The target is a UspA domain-containing protein from Micromonosporaceae: MSYLIVVGVDGSDGGRRALRWAAREAAERNGTVQAVIAWRWDGLDGGAMVAPNPVEENERAEALLAREIATITRDGSAIPVAAEVLEGRPADVLSAVARRADLLVLGSHGHGRLRHTVLGSVSEECVRKATCPVVVIPVPAPTPTGTAVPALPG

The starting design is a 93-residue minibinder: MSSPSSRDPYENLQDAERRFLDALRAAEGDSEEDRRRLHEAYGEFVIAFAQWLIAQADDDDDDDDEVVFEYEPDLTPEEIREQMREMMERIRQ

The two are predicted to dock like this:
């Protein structure tokens, strides 16, 4: 079996950089990349509010992942990149997929940058749960607040 | 957790190193729980090291080849100690 790299993608600069790095590394090893988006269905717990339609959320994630993969393919990468969209907490999903991987690649943080300027909670949890090596790719720290920021929850 | 803006990241890393050395001393008791604590402390040290590296990184560097850190989950205590020594020496330069 070829060398398998699992990479977490979430549409952020961190996820994009991680995907690009993973593609380059896999090319050097004649391996493959499995690009994963995890989305959460916060679901009904019997409350009054219904979460967004799971089918629509899945389709949105699939479209995003396809765009990100198409971008690295246009940049000249010829290695196989598989797309996978899974429902669940990102750290749980990524750790589970990575159990069969040779390497897990993540950005240092994702959307909705917390006030912590260092390592994101998904990356920390993946390290604590790791069953294969984990590589974290640096992402530039955001400038001070006050500029337009994506309205994605963290 | 130390003060966010004025605390020296190096001091945070030294604290994590100290906690690892305490766990290593305890692991000489040869129990599975001691070994688990050692690996947990190593994980926390790697996280602190990554936090220090990110704090030092140039924000405008768009270099995809640069790796913040690589965590290896299946190292022996001697291998962990060697990795930590190398990491700390890189910081001191």
């Amino acid at each position: 079996m070829s060398y398998l790299i699992v990479v977490g993608v979430d549409g952020s600069d961190g996820g994009r950089r991680a995907l690009r790095w993973a593609a380059r590394e896999a090319a050097e090893r004649n391996g493959t990349v499995q690009a994963v988006i995890a989305w959460r269905w916060d679901g009904l717990d019997g409350g009054a509010m219904v979460a967004p339609n799971p089918v629509e959320e899945n389709e949105r994630a699939e479209a995003l992942l396809a765009r990100e993969i198409a971008t690295i393919t246009r940049d000249g990468s010829a290695i196989p990149v598989a797309a996978e969209v899974l429902e669940g907490r990102p750290a749980d999903v990524l750790s589970a997929v990575a159990r069969r991987a040779d390497l897990l690649v993540l950005g240092s943080h994702g959307h909705g940058r917390l006030r912590h300027t260092v390592l994101g909670s998904v990356s920390e949890e993946c390290v604590r749960k790791a069953t294969c090596p984990v590589v974290v790719i640096p992402v530039p720290a955001p400038t001070p607040t006050g500029t337009a920021v994506p309205a994605l929850p963290g | 957790m130390s003060s966010p803006s004025s605390r020296d990241p190096y001091e945070n890393l030294q604290d994590a190193e100290r906690r690892f050395l305490d766990a290593l001393r305890a692991a000489e008791g040869d129990s599975e729980e001691d070994r688990r604590r050692l690996h947990e402390a190593y994980g926390e040290f790697v996280i602190a090291f990554a936090q220090w590296l990110i704090a030092q990184a140039d924000d405008d560097d768009d270099d995809d080849d640069e790796v913040v850190f690589e965590y290896e989950p299946d190292l022996t205590p001697e291998e962990i100690r060697e990795q930590m020594r190398e990491m700390m020496e890189r910081i001191r330069q």

The binder's second helix lies against target V118, L119, E124, V127 and R128, while a short binder strand carrying F69 and Y71 pairs, backbone to backbone, with target V134 and V136. Just past that strand, binder P73 rests on the target loop from A130 to P133. The structures and effects on binding described here are a prediction model's best guesses, and none has been measured. Each mutant is built from and compared with the reference, meaning the best design so far.

In silico, Y to F at position 71 should not alter affinity, so the reference stays. The ring still sits against target V127 and A130, and the backbone still hydrogen-bonds to V134, which suggests the hydroxyl is dispensable.

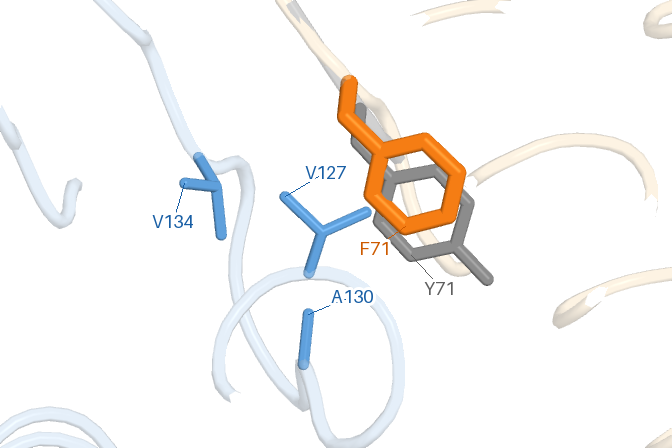
Y to F at position 71, with the old side chain in gray, the new one in orange and target V127, A130 and V134 in blue. These views use one predicted model apiece and draw its polar contacts as dashes; the text follows the consensus of the predictions, so the two can differ.

If the binder is given Q to F at position 51, it is predicted to bind worse. The glutamine touches target V118 and hydrogen-bonds to E124, whereas the mutant cannot be placed reliably. A phenyl ring cannot make that bond, which may be part of the cost.

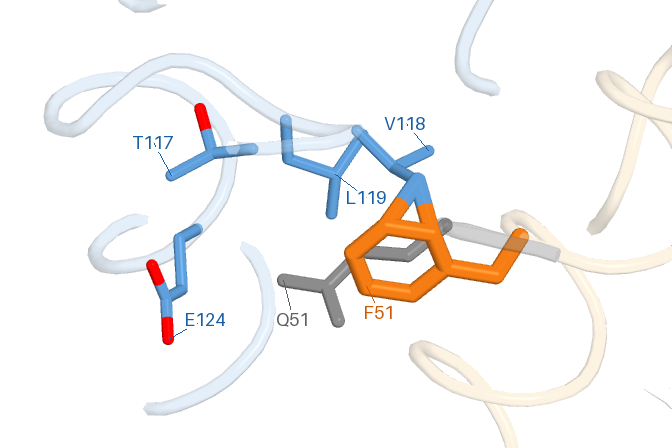
Q to F at position 51, near target T117, V118, L119 and E124.

With F to Y at position 69 and Y to H at position 71, the modelled binder underperforms the reference. The original rings cover target L119 and V136, and V127 and A130, respectively. Extra polarity plausibly suits this greasy surface poorly, but the mutant's pose is uncertain and neither mutation can be blamed alone.

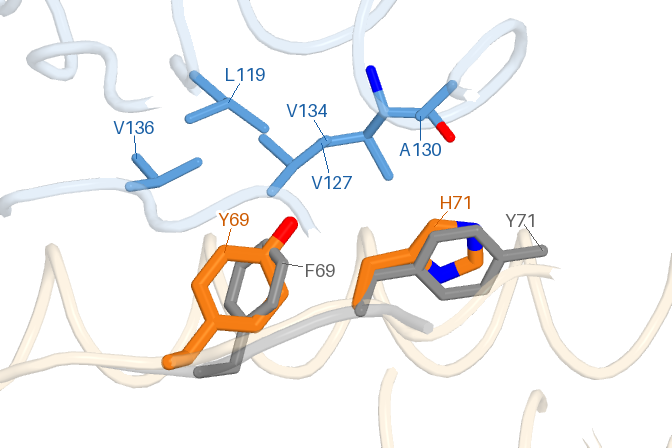
F to Y at position 69 and Y to H at position 71, with target L119, V127, A130, V134 and V136.

By computation, Q to L at position 51 plus P to Y at position 73 should lower affinity. No dependable complex emerges. Leucine cannot hydrogen-bond to target E124, and tyrosine is much bulkier than the proline lying on target A130 to P133, so either could be responsible.

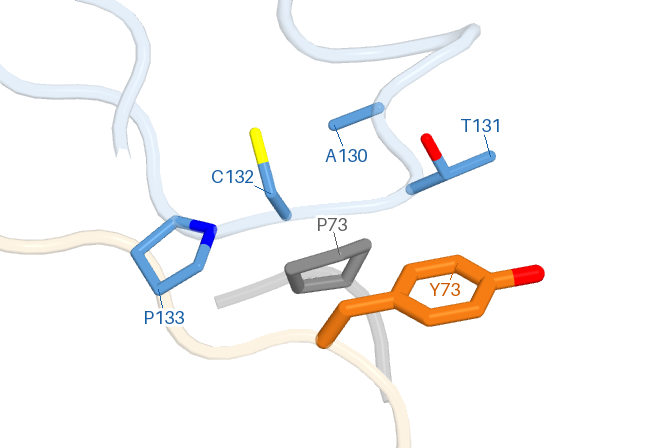
P to Y at position 73, beside target A130, T131, C132 and P133.

Given Y to N at position 71, the binder is expected to bind worse. Its placement becomes unclear, but a small polar amide is presumably a poor substitute for a ring against target V127 and A130.

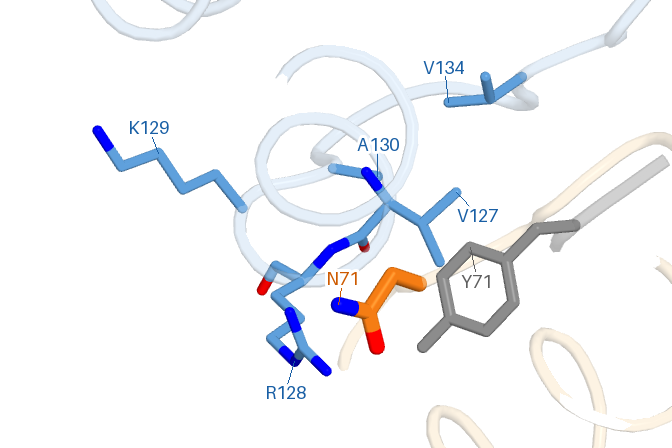
Y to N at position 71, with the mutant laid onto the earlier design's pose near target V127, A130 and V134.

With I to V at position 54, the binder falls behind the reference in the prediction. Isoleucine reaches target V118 and L119, while the valine mutant has no trustworthy pose. The shorter side chain may simply not reach that loop as well.

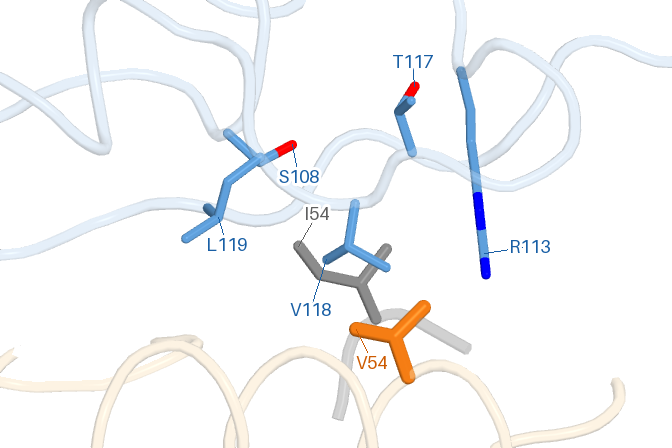
I to V at position 54, near target T117, V118 and L119.

In silico, G to A at position 43 together with D to N at position 74 should raise affinity greatly, and this mutant becomes the reference. Neither old residue has a steady target contact, and the new ones only graze it, A43 at target V127 and N74 at target T131. Such light contacts do not explain so large a gain. Alanine may steady the helix, and losing a charge may help the loop, but their contributions cannot be separated.

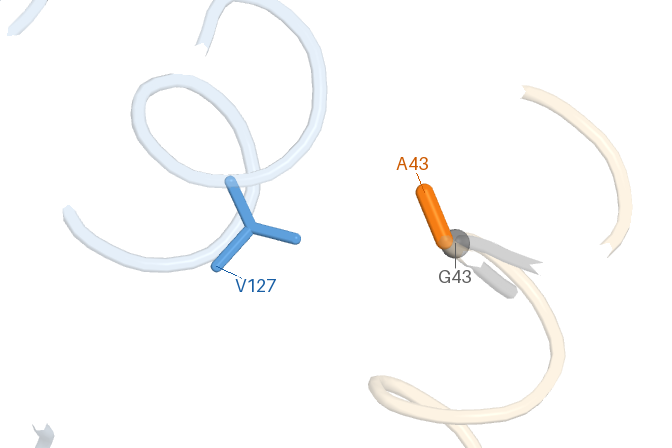
G to A at position 43, next to target V127.

If the binder is given E to Q at position 44, weaker binding is predicted. The salt bridge to target R128 dwindles to a glancing touch. Since the two side chains are nearly the same size, the negative charge is probably what matters.

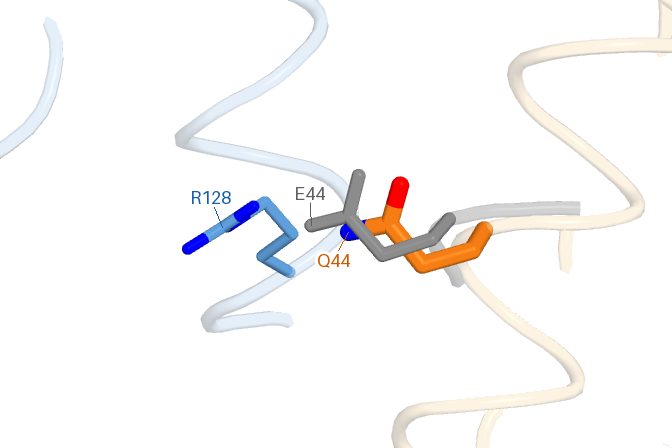
E to Q at position 44, with target R128.

Carrying I to K at position 47, the modelled binder underperforms the reference by a wide margin. Isoleucine nestles among target L119, E124, V127 and R128, and with lysine no convincing pose is found. Burying a positive charge beside hydrophobic residues and an arginine is likely costly, even with E124 nearby.

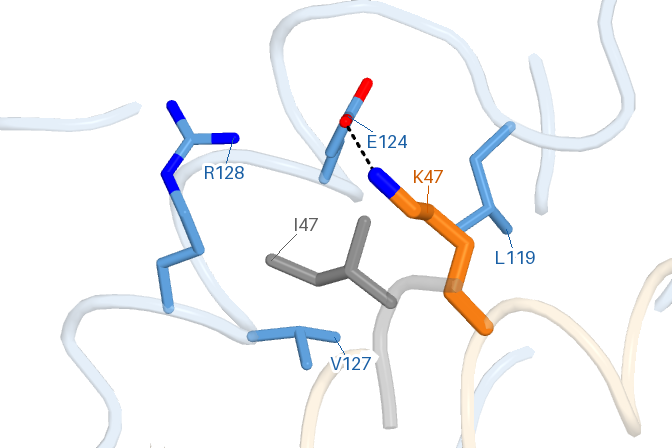
I to K at position 47, among target L119, E124, V127 and R128.

By computation, N to H at position 74 should leave affinity about the same, so asparagine stays. Histidine hydrogen-bonds to the backbone of target T131, which asparagine only brushes here. An added hydrogen bond need not bring a net gain.

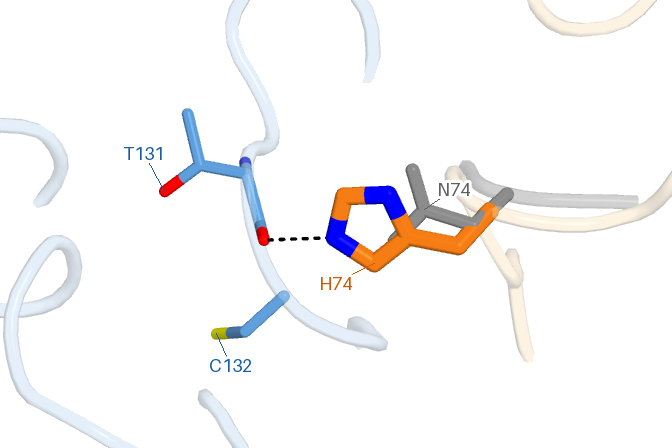
N to H at position 74, beside target T131 and C132.

Given D to M at position 65 and P to T at position 73, the binder is expected to bind far worse. The pair removes both the charge that pairs with target R24 and the rigid ring against target A130 to P133. The resulting complex is too uncertain to interpret, and either loss could matter.

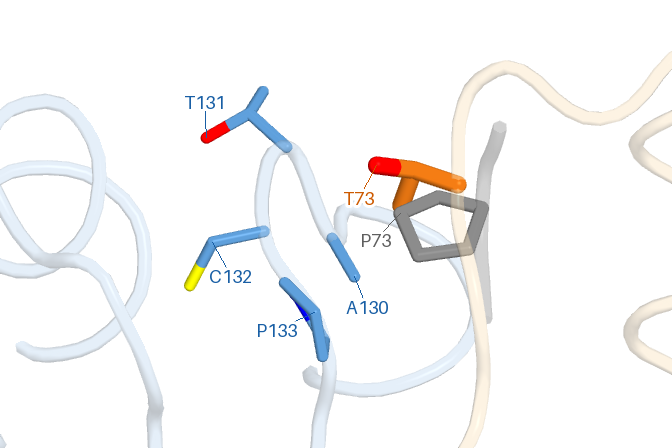
P to T at position 73, with target A130, T131, C132 and P133.

With A to L at position 57, the binder outperforms the reference in the prediction and replaces it. Alanine makes no lasting contact, but leucine reaches target P138, and binder Q51 now also touches target L119. The added hydrophobic contact is a reasonable explanation.

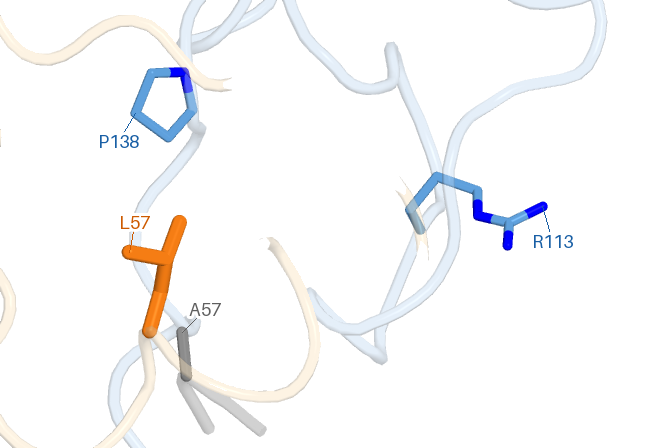
A to L at position 57, near target R113 and P138.

In silico, F to P at position 69 should lower affinity sharply. In the reference, F69 lies against target V127 and V136 and shares a backbone hydrogen bond with V136. The mutant has no reliable pose. Proline lacks both the aromatic ring and a backbone NH, so it probably spoils packing and strand pairing together.

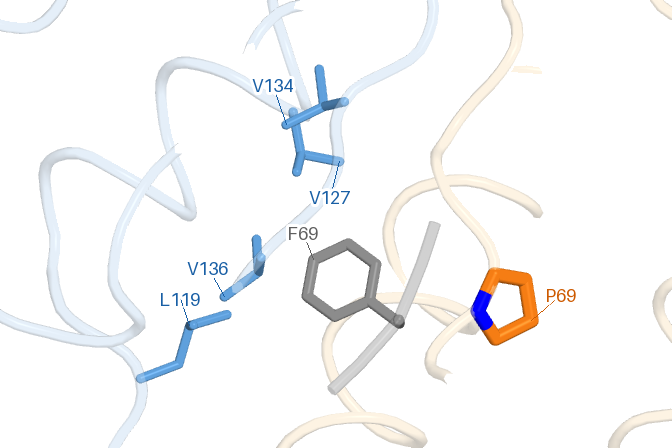
F to P at position 69, with the mutant laid onto the earlier design's pose near target L119, V127, V134 and V136.

If the binder is given Y to W at position 71, it is predicted to bind far worse. Tryptophan keeps the strand pairing, touches target V127 and V134, and even hydrogen-bonds to the V127 backbone. However, it leaves target A130, while binder I54 loses target L119 and binder N74 loses the hydrogen bond it now makes to target T131. The larger ring seems to fit only at its neighbours' expense.

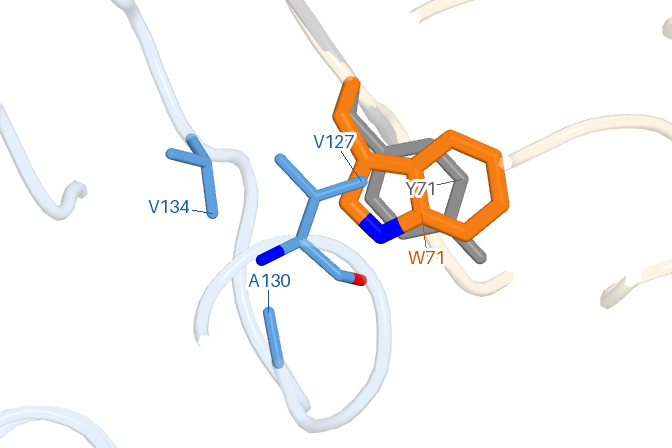
Y to W at position 71, with target V127, A130 and V134.

With Q to W at position 51, the modelled binder underperforms the reference. Tryptophan spreads over target H116, T117 and V118 but gives up L119 and the hydrogen bond to E124. Contacts elsewhere come and go, with binder P73 losing target P133 and N74 its bond to target T131. The new packing apparently does not repay those losses.

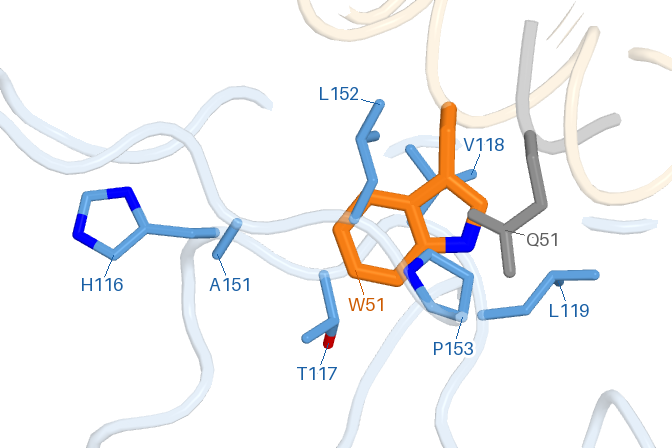
Q to W at position 51, near target H116, T117, V118 and L119.

By computation, E to V at position 70 should not alter affinity, and it is not carried forward. Either side chain rests on target V135, so this strand position appears not to need its charge.

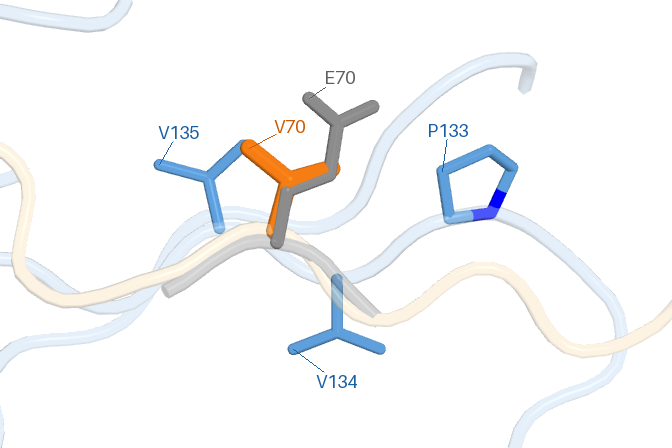
E to V at position 70, beside target P133, V134 and V135.

Given D to R at position 61 and Y to V at position 71, the binder is expected to bind much worse. Position 61 has no steady target contact either way. Valine keeps target V127 and the backbone bond to V134 but misses A130, and binder N74 loses its bond to target T131. The missing ring is a likely cause, though the charge reversal could also contribute.

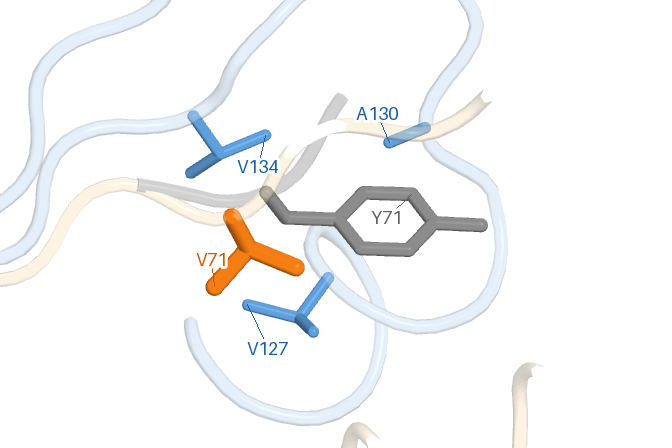
Y to V at position 71, with target V127, A130 and V134.

With I to E at position 54, the binder is predicted to outperform the reference, and the mutation is kept. Isoleucine touches target T117 and L119, whereas glutamate lies along T117 and V118 and hydrogen-bonds to the backbone of V118 and L119. This loop probably offers exposed NH groups that a carboxylate can satisfy. The pose also shifts: binder A50 meets target V118 and L119, L57 moves from target P138 to H116, and Q51 leaves target L119. The gain may therefore reflect the whole rearrangement.

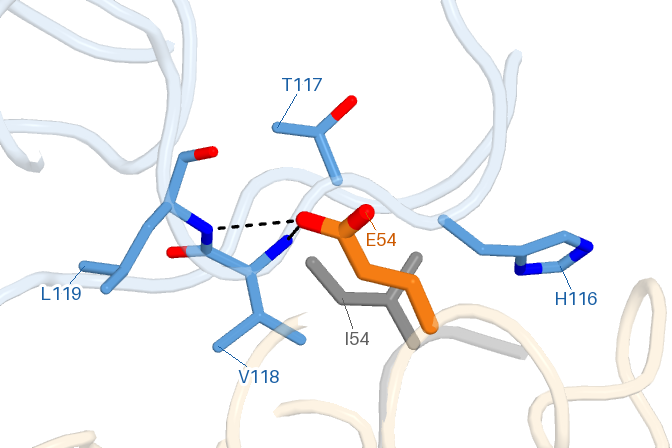
I to E at position 54, with the old binder laid onto the new pose near target H116, T117, V118 and L119.

The best design overall carries A43, E54, L57 and N74, has a confidently modelled interface, and is predicted to bind far better than the start: MSSPSSRDPYENLQDAERRFLDALRAAEGDSEEDRRRLHEAYAEFVIAFAQWLEAQLDDDDDDDDEVVFEYEPNLTPEEIREQMREMMERIRQ

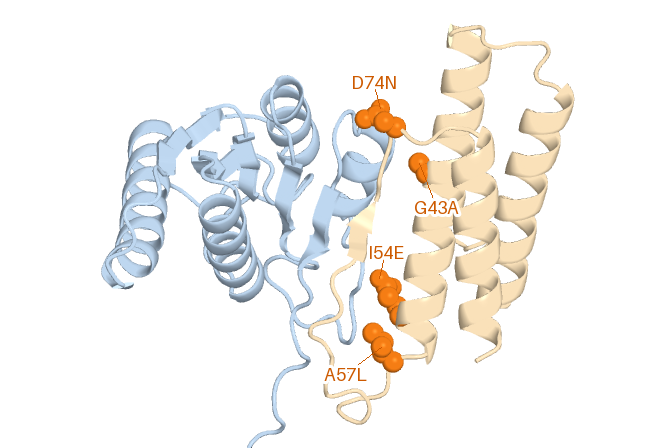
The final complex, with the target in pale blue, the binder in pale orange and side chains that differ from the start as orange spheres.

The predictions favor a binder that pairs a strand with target V134 to V136 and covers the adjacent hydrophobic surface with aromatic rings. That means phenylalanine at binder position 69, where proline should be avoided, and tyrosine or phenylalanine at 71, where every mutant with a smaller, larger or more polar residue fares worse. Proline at 73 looks worth keeping, although it is only ever replaced alongside another mutation. Positions 70 and 74 seem more forgiving, accepting valine and histidine respectively.

Along the binder's helix, the predictions favor a negative charge at 44 for target R128, a hydrophobic residue rather than lysine at 47, and glutamate at 54 to reach the backbone of target V118 and L119. Leucine is preferred to alanine just beyond, at 57, and A43 and N74 are favored as a pair. Large hydrophobic residues at 51 are best avoided, though that lesson comes from before the pose shifts, and Q51 has no steady target contact in the final complex.